The target is a DUF1684 domain-containing protein from the Bacteroidota/Chlorobiota group.

Target sequence: MDRAALHAEWEAWRTSRDSLYASEDTPVMESLRETFTGLEYFPYDSTLAIPASLQPALQTDTLYLGTSTGEPRAMVASGVLVFRAEGRPMRLTAYLPLGETNPNLFVPFRDQTTGVETYGGGRYMDLTPEADGSVALDFNRAYHPTCVVNPSFSCPIPPPQNTLDLAVTAGERFPEASGDA

Starting binder sequence: MLEKIKKKLGKKSRTDMYNLLMDFLAEMIFLPEDGDLDMSEEEFQEKFMEMVKTANNKNFSKAVEGLAKVVYEMLEKVKDPKILEKLIKKYVQ

Here is the predicted structure of the unmutated complex.
């Protein structure tokens, strides 16, 4: 894994994401815009950019994830990301939303920060596998669902199998009372 | 060793068996050092494809038999005895 390239890609991703939220096209709900001071992140942690391998899913039929607004979201399980963290093997199911035109792997997940330092509905990653199935599982690119800043957005709920026994202290964090600093 | 792997896999639901094998794949793919597995890249790919195909066999008993064989054969190729000991505790015992 090219660590310098990953860090540069993260910088570009974060810059692009921050710019969107500061722009006229911000997804932030109108009533929140005057108090919104930007997205907050954990410090970059290179140890939470983890090599993973995309393996076939056991079931590839259309699935339905629950959402924050109650409407089910149709998905296809694209595969299972297998990796190791804290000396243990771990798994995350990766999805492709049905009808998406820019198909990165969509990886909704919960971890030990969920409902503490991060949004209680979990976080997402959008990941692009290499041709050989290798994936840089970079948790520094974890982000909050848009419904955190705009409840009218329908946000998929991470399925139970995508709950990690791991404290993922990387990526976007849920702002607390001191989050404006 | 093979018979113990068969017993361990045979006790599981198909989903739990598949998840255990995904964990095993994570172990094999991400061994701590390069060259810890005495297997060519081609052999490695063949075993992974065989494992996935076998896991999807509609006959559960045949799936268990085939997967146990692949797991056993891959464990035989692990060079580092400390790594092998950990894998045996998790996937065999």
């Amino acid at each position: 894994m090219d660590r310098a390239a990953l860090h540069a890609e993260w910088e570009a991703w974060r810059t692009s994401r921050d710019s969107l939220y500061a722009s006229e096209d911000t997804p932030v709900m109108e009533s929140l815009r005057e108090t919104f001071t930007g997205l907050e992140y954990f410090p970059y942690d290179s140890t939470l950019a983890i090599p993973a391998s995309l393996q076939p899913a056991l079931q590839t039929d259309t699935l339905y994830l629950g959402t924050s607004t109650g409407e089910p979201r149709a998905m296809v399980a694209s595969g299972v990301l297998v990796f190791r963290a804290e000396g243990r093997p771990m798994r995350l199911t990766a999805y492709l939303p049905l009808g998406e035109t820019n198909p990165n792997l969509f990886v909704p997940f919960r971890d030990q920060t969920t409902g503490v330092e991060t949004y209680g509905g979990g976080r997402y990653m959008d990941l692009t596998p290499e041709a050989d199935g290798s994936v840089a599982l970079d948790f520094n690119r974890a982000y909050h669902p848009t419904c955190v800043v705009n409840p009218s957005f329908s946000c998929p709920i991470p399925p139970p199998q995508n709950t990690l026994d791991l404290a993922v202290t990387a990526g976007e964090r849920f702002p607390e009372a001191s989050g404006d600093a | 060793m093979l018979e113990k792997i068969k017993k361990k896999l045979g006790k599981k639901s198909r989903t739990d068996m598949y998840n255990l094998l995904m964990d095993f794949l994570a172990e094999m793919i991400f061994l701590p050092e390069d060259g810890d597995l005495d297997m060519s890249e081609e052999e490695f790919q063949e075993k992974f494809m065989e494992m996935v195909k076998t896991a999807n066999n509609k006959n559960f008993s045949k799936a268990v038999e085939g997967l146990a064989k692949v797991v056993y054969e891959m464990l035989e190729k692990v060079k580092d005895p400390k790594i092998l000991e950990k894998l045996i505790k998790k996937y065999v015992q």

All structures and binding outcomes described here are computational predictions, and none has been measured.

## Mutant 1: R14Y, N19D and F30W

The first mutant combines R14Y, N19D and F30W in helix 2 of the binder and is predicted to bind far more weakly than the starting design, which remains the baseline. Originally, R14 grazes target L58, N19 lies against target R91, and F30 rests on target P51, A52, S53 and F83. The mutant cannot be placed on the target with confidence, so its contacts are unknown and no single change can be blamed.

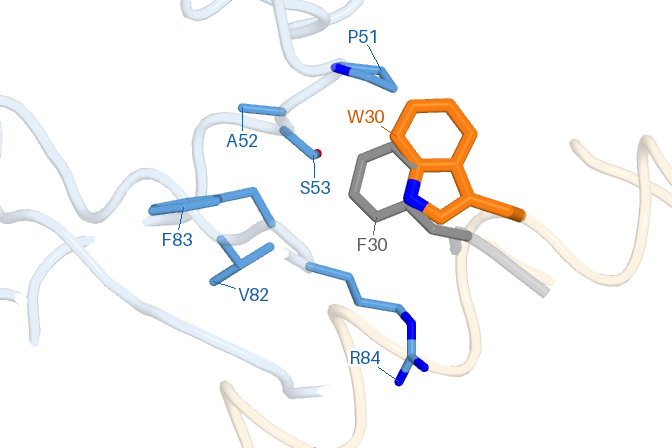
F30W is overlaid on the baseline pose near target P51, A52, S53 and F83, with the old side chain gray, the new one orange and target residues blue. Here and below, any dashes link polar atoms that lie close in one sampled model; the text follows the consensus of the predictions, so the two can differ.

## Mutant 2: Y18I

Y18I, in helix 2, is disfavored by the calculation. The tyrosine contacts target A57 and L58 and hydrogen-bonds to the backbone of target P56. Isoleucine touches target L58 and Q59 but cannot make that bond. Binder N19 gains a contact with target Q161, and binder N56 a hydrogen bond to the target L58 backbone, yet these do not compensate. A short, beta-branched side chain may fit this loop less well.

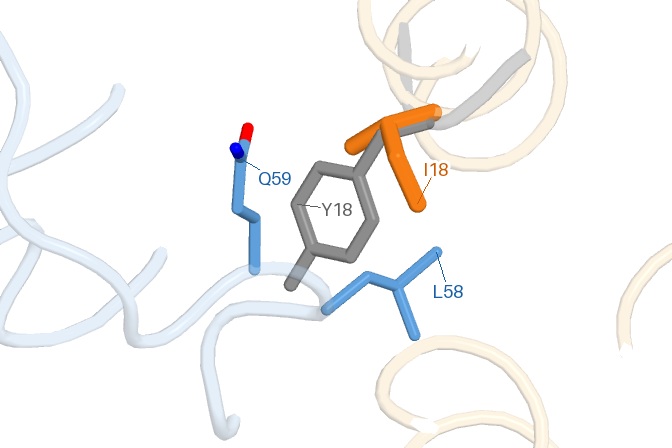
Y18I is shown beside target L58 and Q59, with the old binder overlaid on the new pose.

## Mutant 3: L25Y

The helix 2 change L25Y is predicted to be harmful. Leucine only brushes target Q55, whereas tyrosine hydrogen-bonds to it and lies against both Q55 and target V82. These added contacts do not explain the result, and they show that a more extensive interface need not be a better one. The starting design is retained.

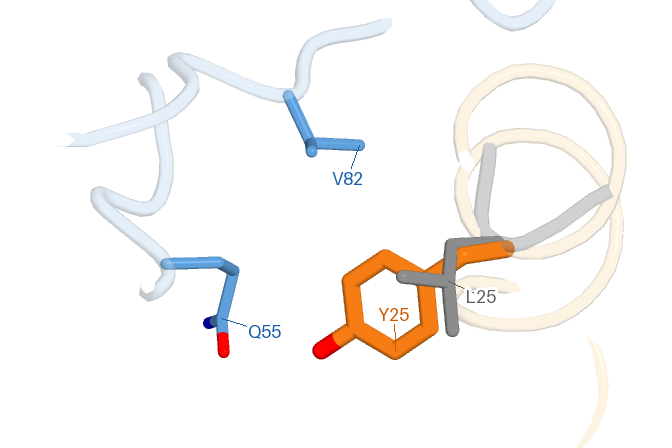
L25Y appears with target Q55 and V82, the old binder superposed on the new pose.

## Mutant 4: M22E

With M22E, in the middle of helix 2, the design is predicted to bind far more tightly. Methionine rests against target Q55, V82 and R91. Glutamate instead contacts target L58 and V80, hydrogen-bonds to the L58 backbone and forms a salt bridge with R91. Its carboxylate plausibly suits a site offering both a backbone amide and a positive charge. Elsewhere, binder N19 reaches target Q161 and binder E33 pairs with target R84. This mutant becomes the baseline.

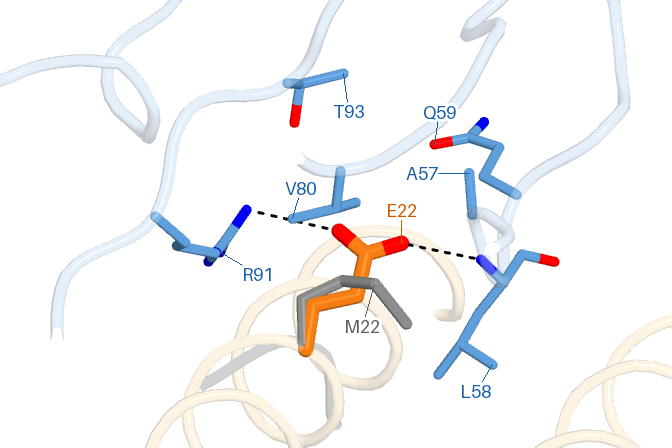
M22E is shown among target L58, V80 and R91, with the old binder overlaid on the new pose.

## Mutant 5: L21R, L25V and D34K

Together, L21R, L25V and D34K in helix 2 are strongly disfavored by the calculation. In the baseline, both leucines lie against target L58, and D34 forms a salt bridge with target R84. No reliable pose emerges for the mutant. Poorer nonpolar cover for L58 and repulsion between lysine and R84 are both plausible causes, but their effects cannot be separated.

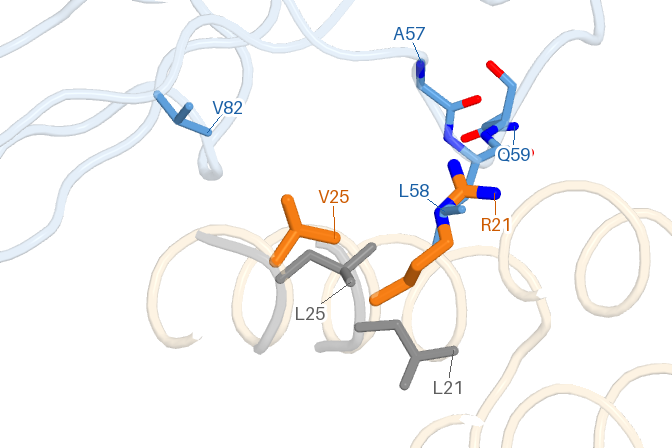
L21R and L25V are overlaid on the baseline pose near target A57, L58, Q59 and V82.

## Mutant 6: N19Y, I29L and F30E

The helix 2 combination N19Y, I29L and F30E is predicted to bind much more weakly. Beforehand, N19 touches target Q161 and hydrogen-bonds through its backbone to target R91, I29 meets target Q55 and V82, and F30 covers target F83, R84 and P89. The mutant's placement is uncertain. Exchanging a buried ring for a charge could be costly, although either accompanying change may contribute.

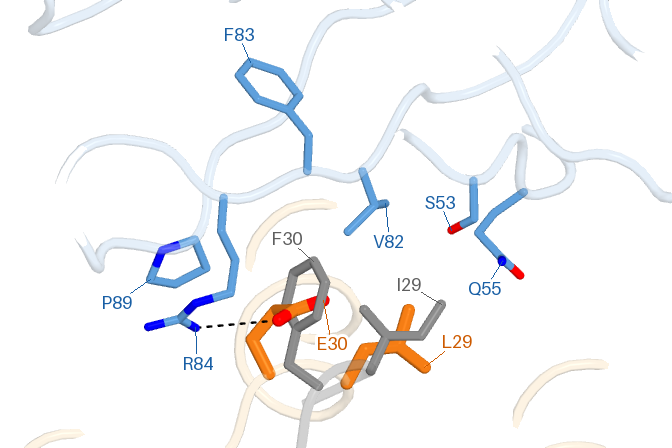
F30E and I29L are shown with target Q55, V82, F83, R84 and P89.

## Mutant 7: F30L, M51D and A55I

F30L in helix 2, joined by M51D and A55I in helix 3, is predicted to be very harmful. Leucine keeps target R84 and P89 and adds a hydrogen bond from its backbone to R84, but trades target F83 for V82. Binder position 51 loses its faint contact with target L58, and isoleucine only skims that residue where alanine sat against it. The salt bridge from binder E33 to target R84 also disappears, so the penalty may have several sources.

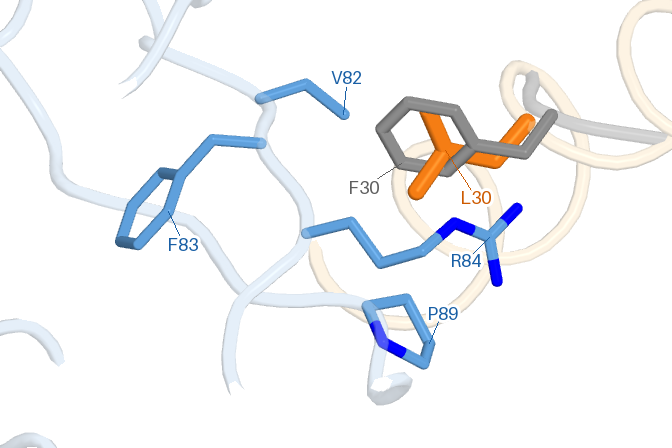
F30L is drawn beside target V82, F83, R84 and P89.

## Mutant 8: A55Y

The calculation strongly disfavors A55Y in helix 3. Tyrosine retains the alanine's contact with target L58 and extends to target Q59, while binder F30 gains target V82 and binder N56 hydrogen-bonds to the L58 backbone. However, the salt bridges from binder E22 to target R91 and from binder E33 to target R84 are lost. The bulky ring may shift the binder enough to disturb distant charge pairs.

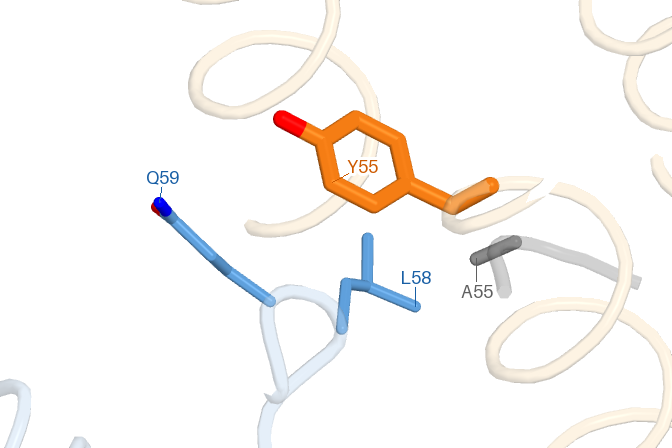
A55Y is shown next to target L58 and Q59.

## Mutant 9: E22D, E27I and D34H

Changing three acidic residues of helix 2, through E22D, E27I and D34H, gives far weaker predicted binding. In the baseline, E22 links the target L58 backbone to target R91, E27 leans on target P89, and D34 pairs with target R84. Aspartate may be too short to span the first site, and histidine lacks the charge for the last. Without a dependable pose or separate variants, both explanations remain conjecture.

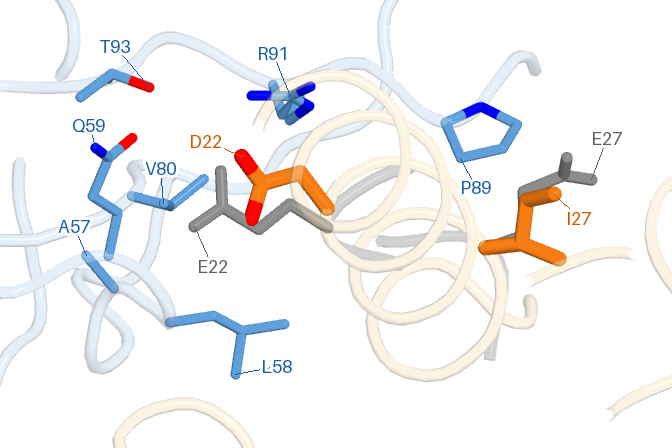
E22D and E27I are overlaid on the baseline pose near target L58, V80, P89 and R91.

## Mutant 10: Q45T

Q45T, in helix 3, is predicted to be harmless but brings no advantage. The glutamine makes only marginal contact with target Q55, and the shorter threonine has no persistent partner. There appears to be little to lose here in this background, and the baseline keeps its glutamine.

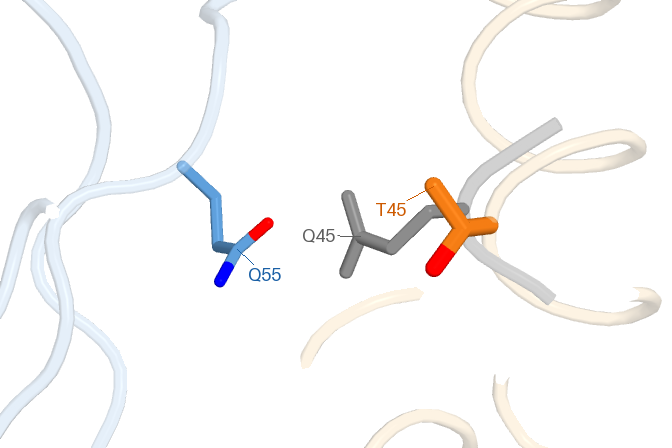
Q45T is drawn with target Q55.

## Mutant 11: A55V

A binder carrying A55V in helix 3 is predicted to bind more weakly. Alanine and valine both sit against target L58, so the contacts alone offer no explanation. Taken with the tyrosine and the isoleucine-containing mutant, the result suggests that this position has room only for a small side chain. Alanine is also the better helix former.

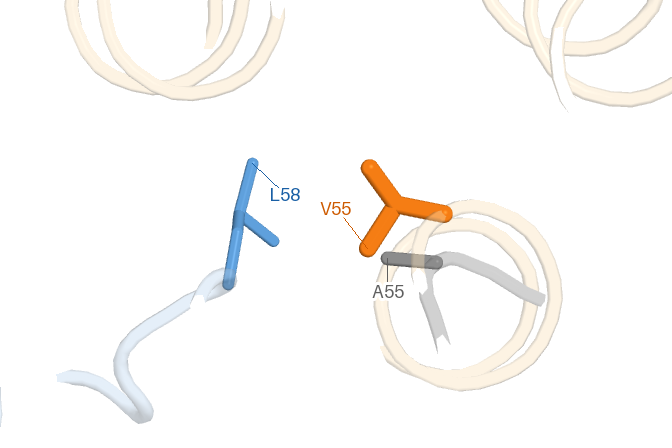
A55V is shown beside target L58.

## Mutant 12: Y18L

Predicted binding is essentially unchanged by Y18L in helix 2, and the change is not adopted. Like tyrosine in this baseline, leucine contacts target L58 and Q59. Binder E22 gains a hydrogen bond to the Q59 backbone, while binder L21 loses contact with L58. The tyrosine here no longer bonds to target P56 as it did at the start, so suitably shaped nonpolar bulk may suffice.

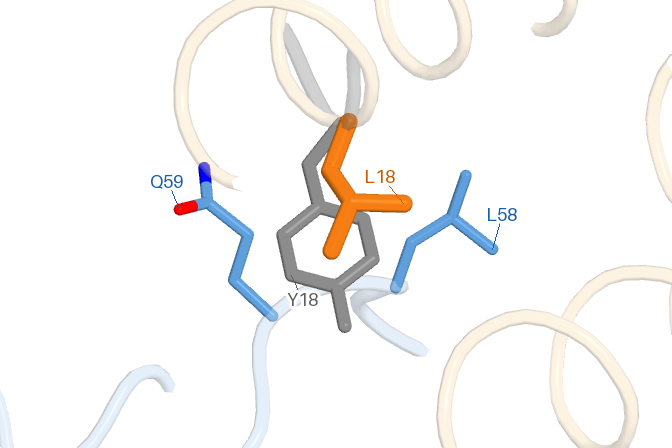
Y18L appears alongside target L58 and Q59.

## Mutant 13: E27M

E27M, in helix 2, is predicted to be very harmful. Methionine preserves the glutamate's contact with target P89 and binder F30 gains target V82, but binder E33 loses its salt bridge with target R84. Since E27 itself pairs with R84 in the starting design, its negative charge may help hold this part of the helix near the arginine even without a direct bridge.

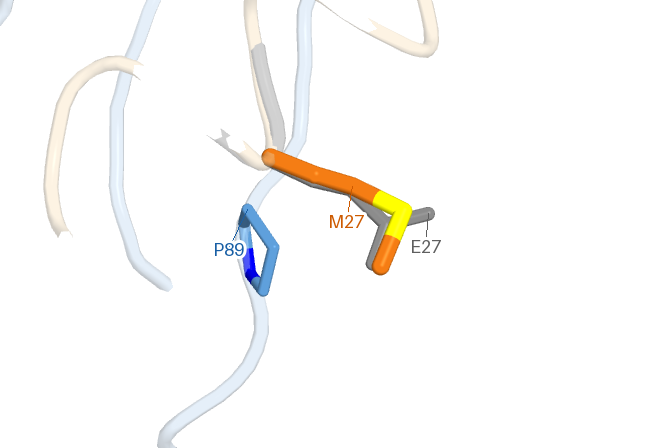
E27M is shown next to target P89.

## Mutant 14: Y18E, L25E and F30Y

The calculation heavily disfavors the helix 2 set Y18E, L25E and F30Y. Baseline Y18 and L25 both cover target L58, and F30 lies on target F83, R84 and P89. The mutant yields no trustworthy binding geometry. Burying carboxylates beside a leucine would be expected to carry a desolvation cost, although the added hydroxyl at binder position 30 may also matter.

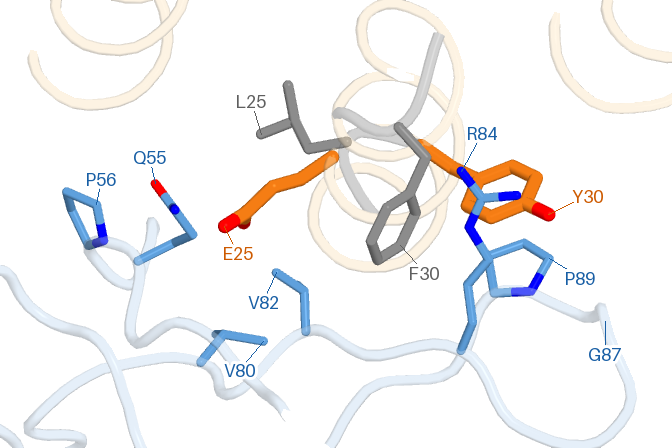
F30Y and L25E are overlaid on the baseline pose near target Q55, V82, R84 and P89.

## Mutant 15: Y18F, F48Y and N57E

Y18F in helix 2, F48Y in helix 3 and N57E in the following loop are together predicted to be helpful, and all three enter the baseline. F18 keeps the contacts with target L58 and Q59. Y48 still lies on target Q55 and P56 but adds a hydrogen bond to the P56 backbone, and binder M51 settles against target L58. Neither residue at binder position 57 steadily touches the target. The new hydroxyl bond is an attractive explanation, but no mutant isolates it.

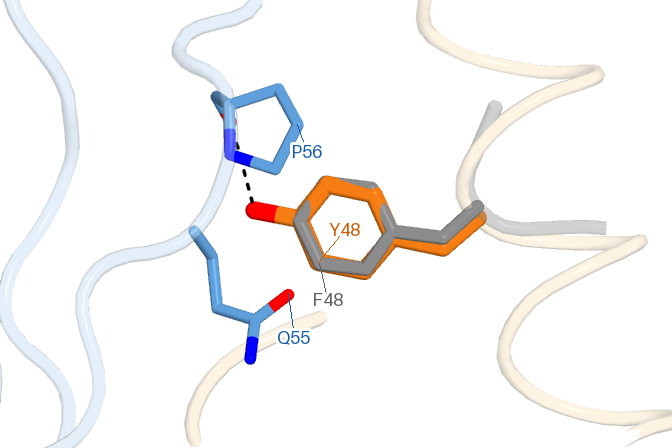
F48Y is drawn with target Q55 and P56.

## Mutant 16: F30I

Relative to the new baseline, the helix 2 mutant F30I is predicted to bind more weakly. Isoleucine holds target R84 and P89 but does not reach target F83, probably because it lacks the ring's length and flat face. Binder Q45 also loses a hydrogen bond to target Q55, and binder V52 leaves target P56. New interactions of binder A26 with target V82 and binder N56 with target T60 do not make up the difference.

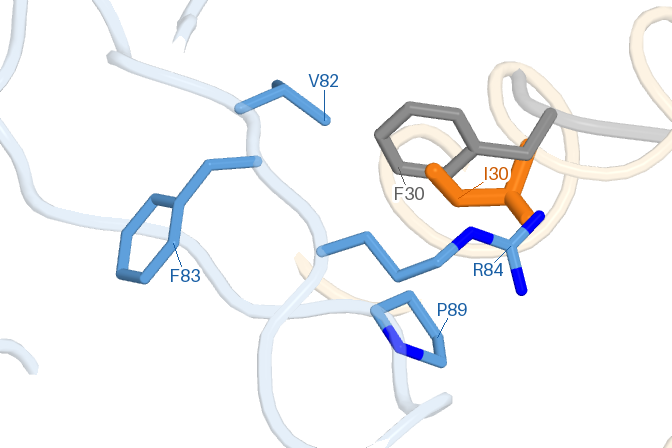
F30I is shown among target V82, F83, R84 and P89.

## Mutant 17: F18Y, I29Y and N56G

F18Y and I29Y in helix 2, with N56G in helix 3, are neither favored nor disfavored by the calculation. Binder position 18 keeps its partners. Y29 retains target Q55 and V82 and adds packing and a hydrogen bond with target S53, while glycine gives up a slight contact with target T60. Binder A26 and F30 gain target V82 as binder E27 leaves target P89. Gains and losses may cancel, or each may be small, and the baseline stands.

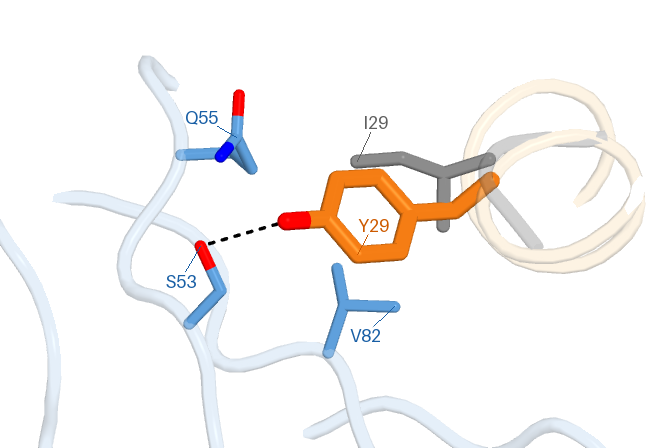
I29Y appears with target S53, Q55 and V82.

## Mutant 18: F30Q

F30Q, in helix 2, is predicted to be harmful. Of the phenylalanine's target partners, F83, R84 and P89, glutamine keeps only the proline. Binder E33 and D34 lose their salt bridges with R84, and binder Q45 its hydrogen bond to target Q55. The ring may therefore both cover the strand and help position the arginine for its acidic partners.

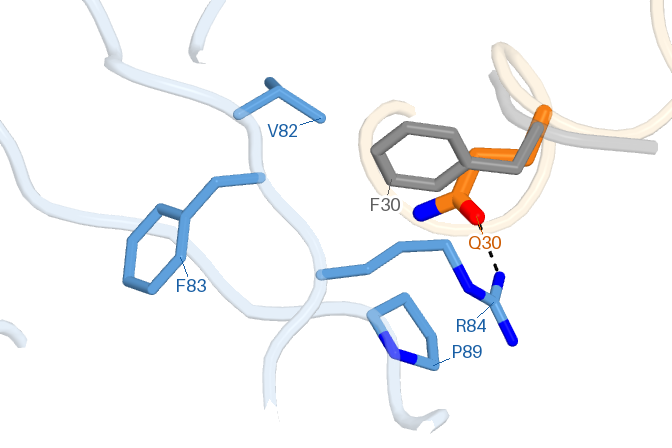
F30Q is drawn beside target V82, F83, R84 and P89.

## The resulting design and the target's preferences

The best design overall is mutant 15, which carries Y18F, M22E, F48Y and N57E and is predicted to bind far more tightly than the start.

Final binder sequence: MLEKIKKKLGKKSRTDMFNLLEDFLAEMIFLPEDGDLDMSEEEFQEKYMEMVKTANEKNFSKAVEGLAKVVYEMLEKVKDPKILEKLIKKYVQ

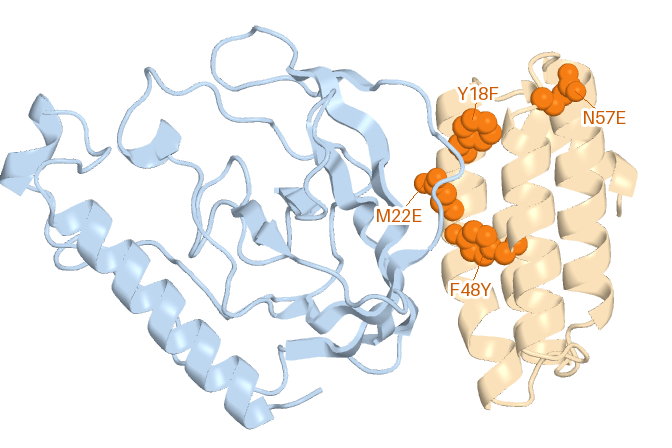
The whole final complex is shown with the target pale blue, the binder pale orange and side chains that differ from the start as orange spheres.

The predictions favor a binder that meets the target's arginines with acidic side chains. Glutamate at binder position 22 has the clearest support, engaging both target R91 and the L58 backbone. Binder D23 also pairs with R91, and binder E33 and D34 with target R84, while the nearby binder E27 is best retained.

Around these charges, the calculation favors closely fitted nonpolar contacts. Target L58 is surrounded by binder F18, L21, L25, M51, V52 and A55. Position 18 accepts phenylalanine, tyrosine or leucine, whereas position 55 does best as alanine. At binder position 30, phenylalanine against target F83, R84 and P89 is preferred to both replacements tested alone. Binder Y48, bonded to the target P56 backbone, belongs to a favored combination, though its own contribution is unresolved.

The predictions argue against enlarging binder position 55, replacing F30, or installing isoleucine at 18 or tyrosine at 25. Less certainly, because the evidence comes from combined changes, they also disfavor putting charges in place of the nonpolar residues around target L58. Extra contacts are not expected to help when they come at the expense of the salt bridges to target R84 and R91.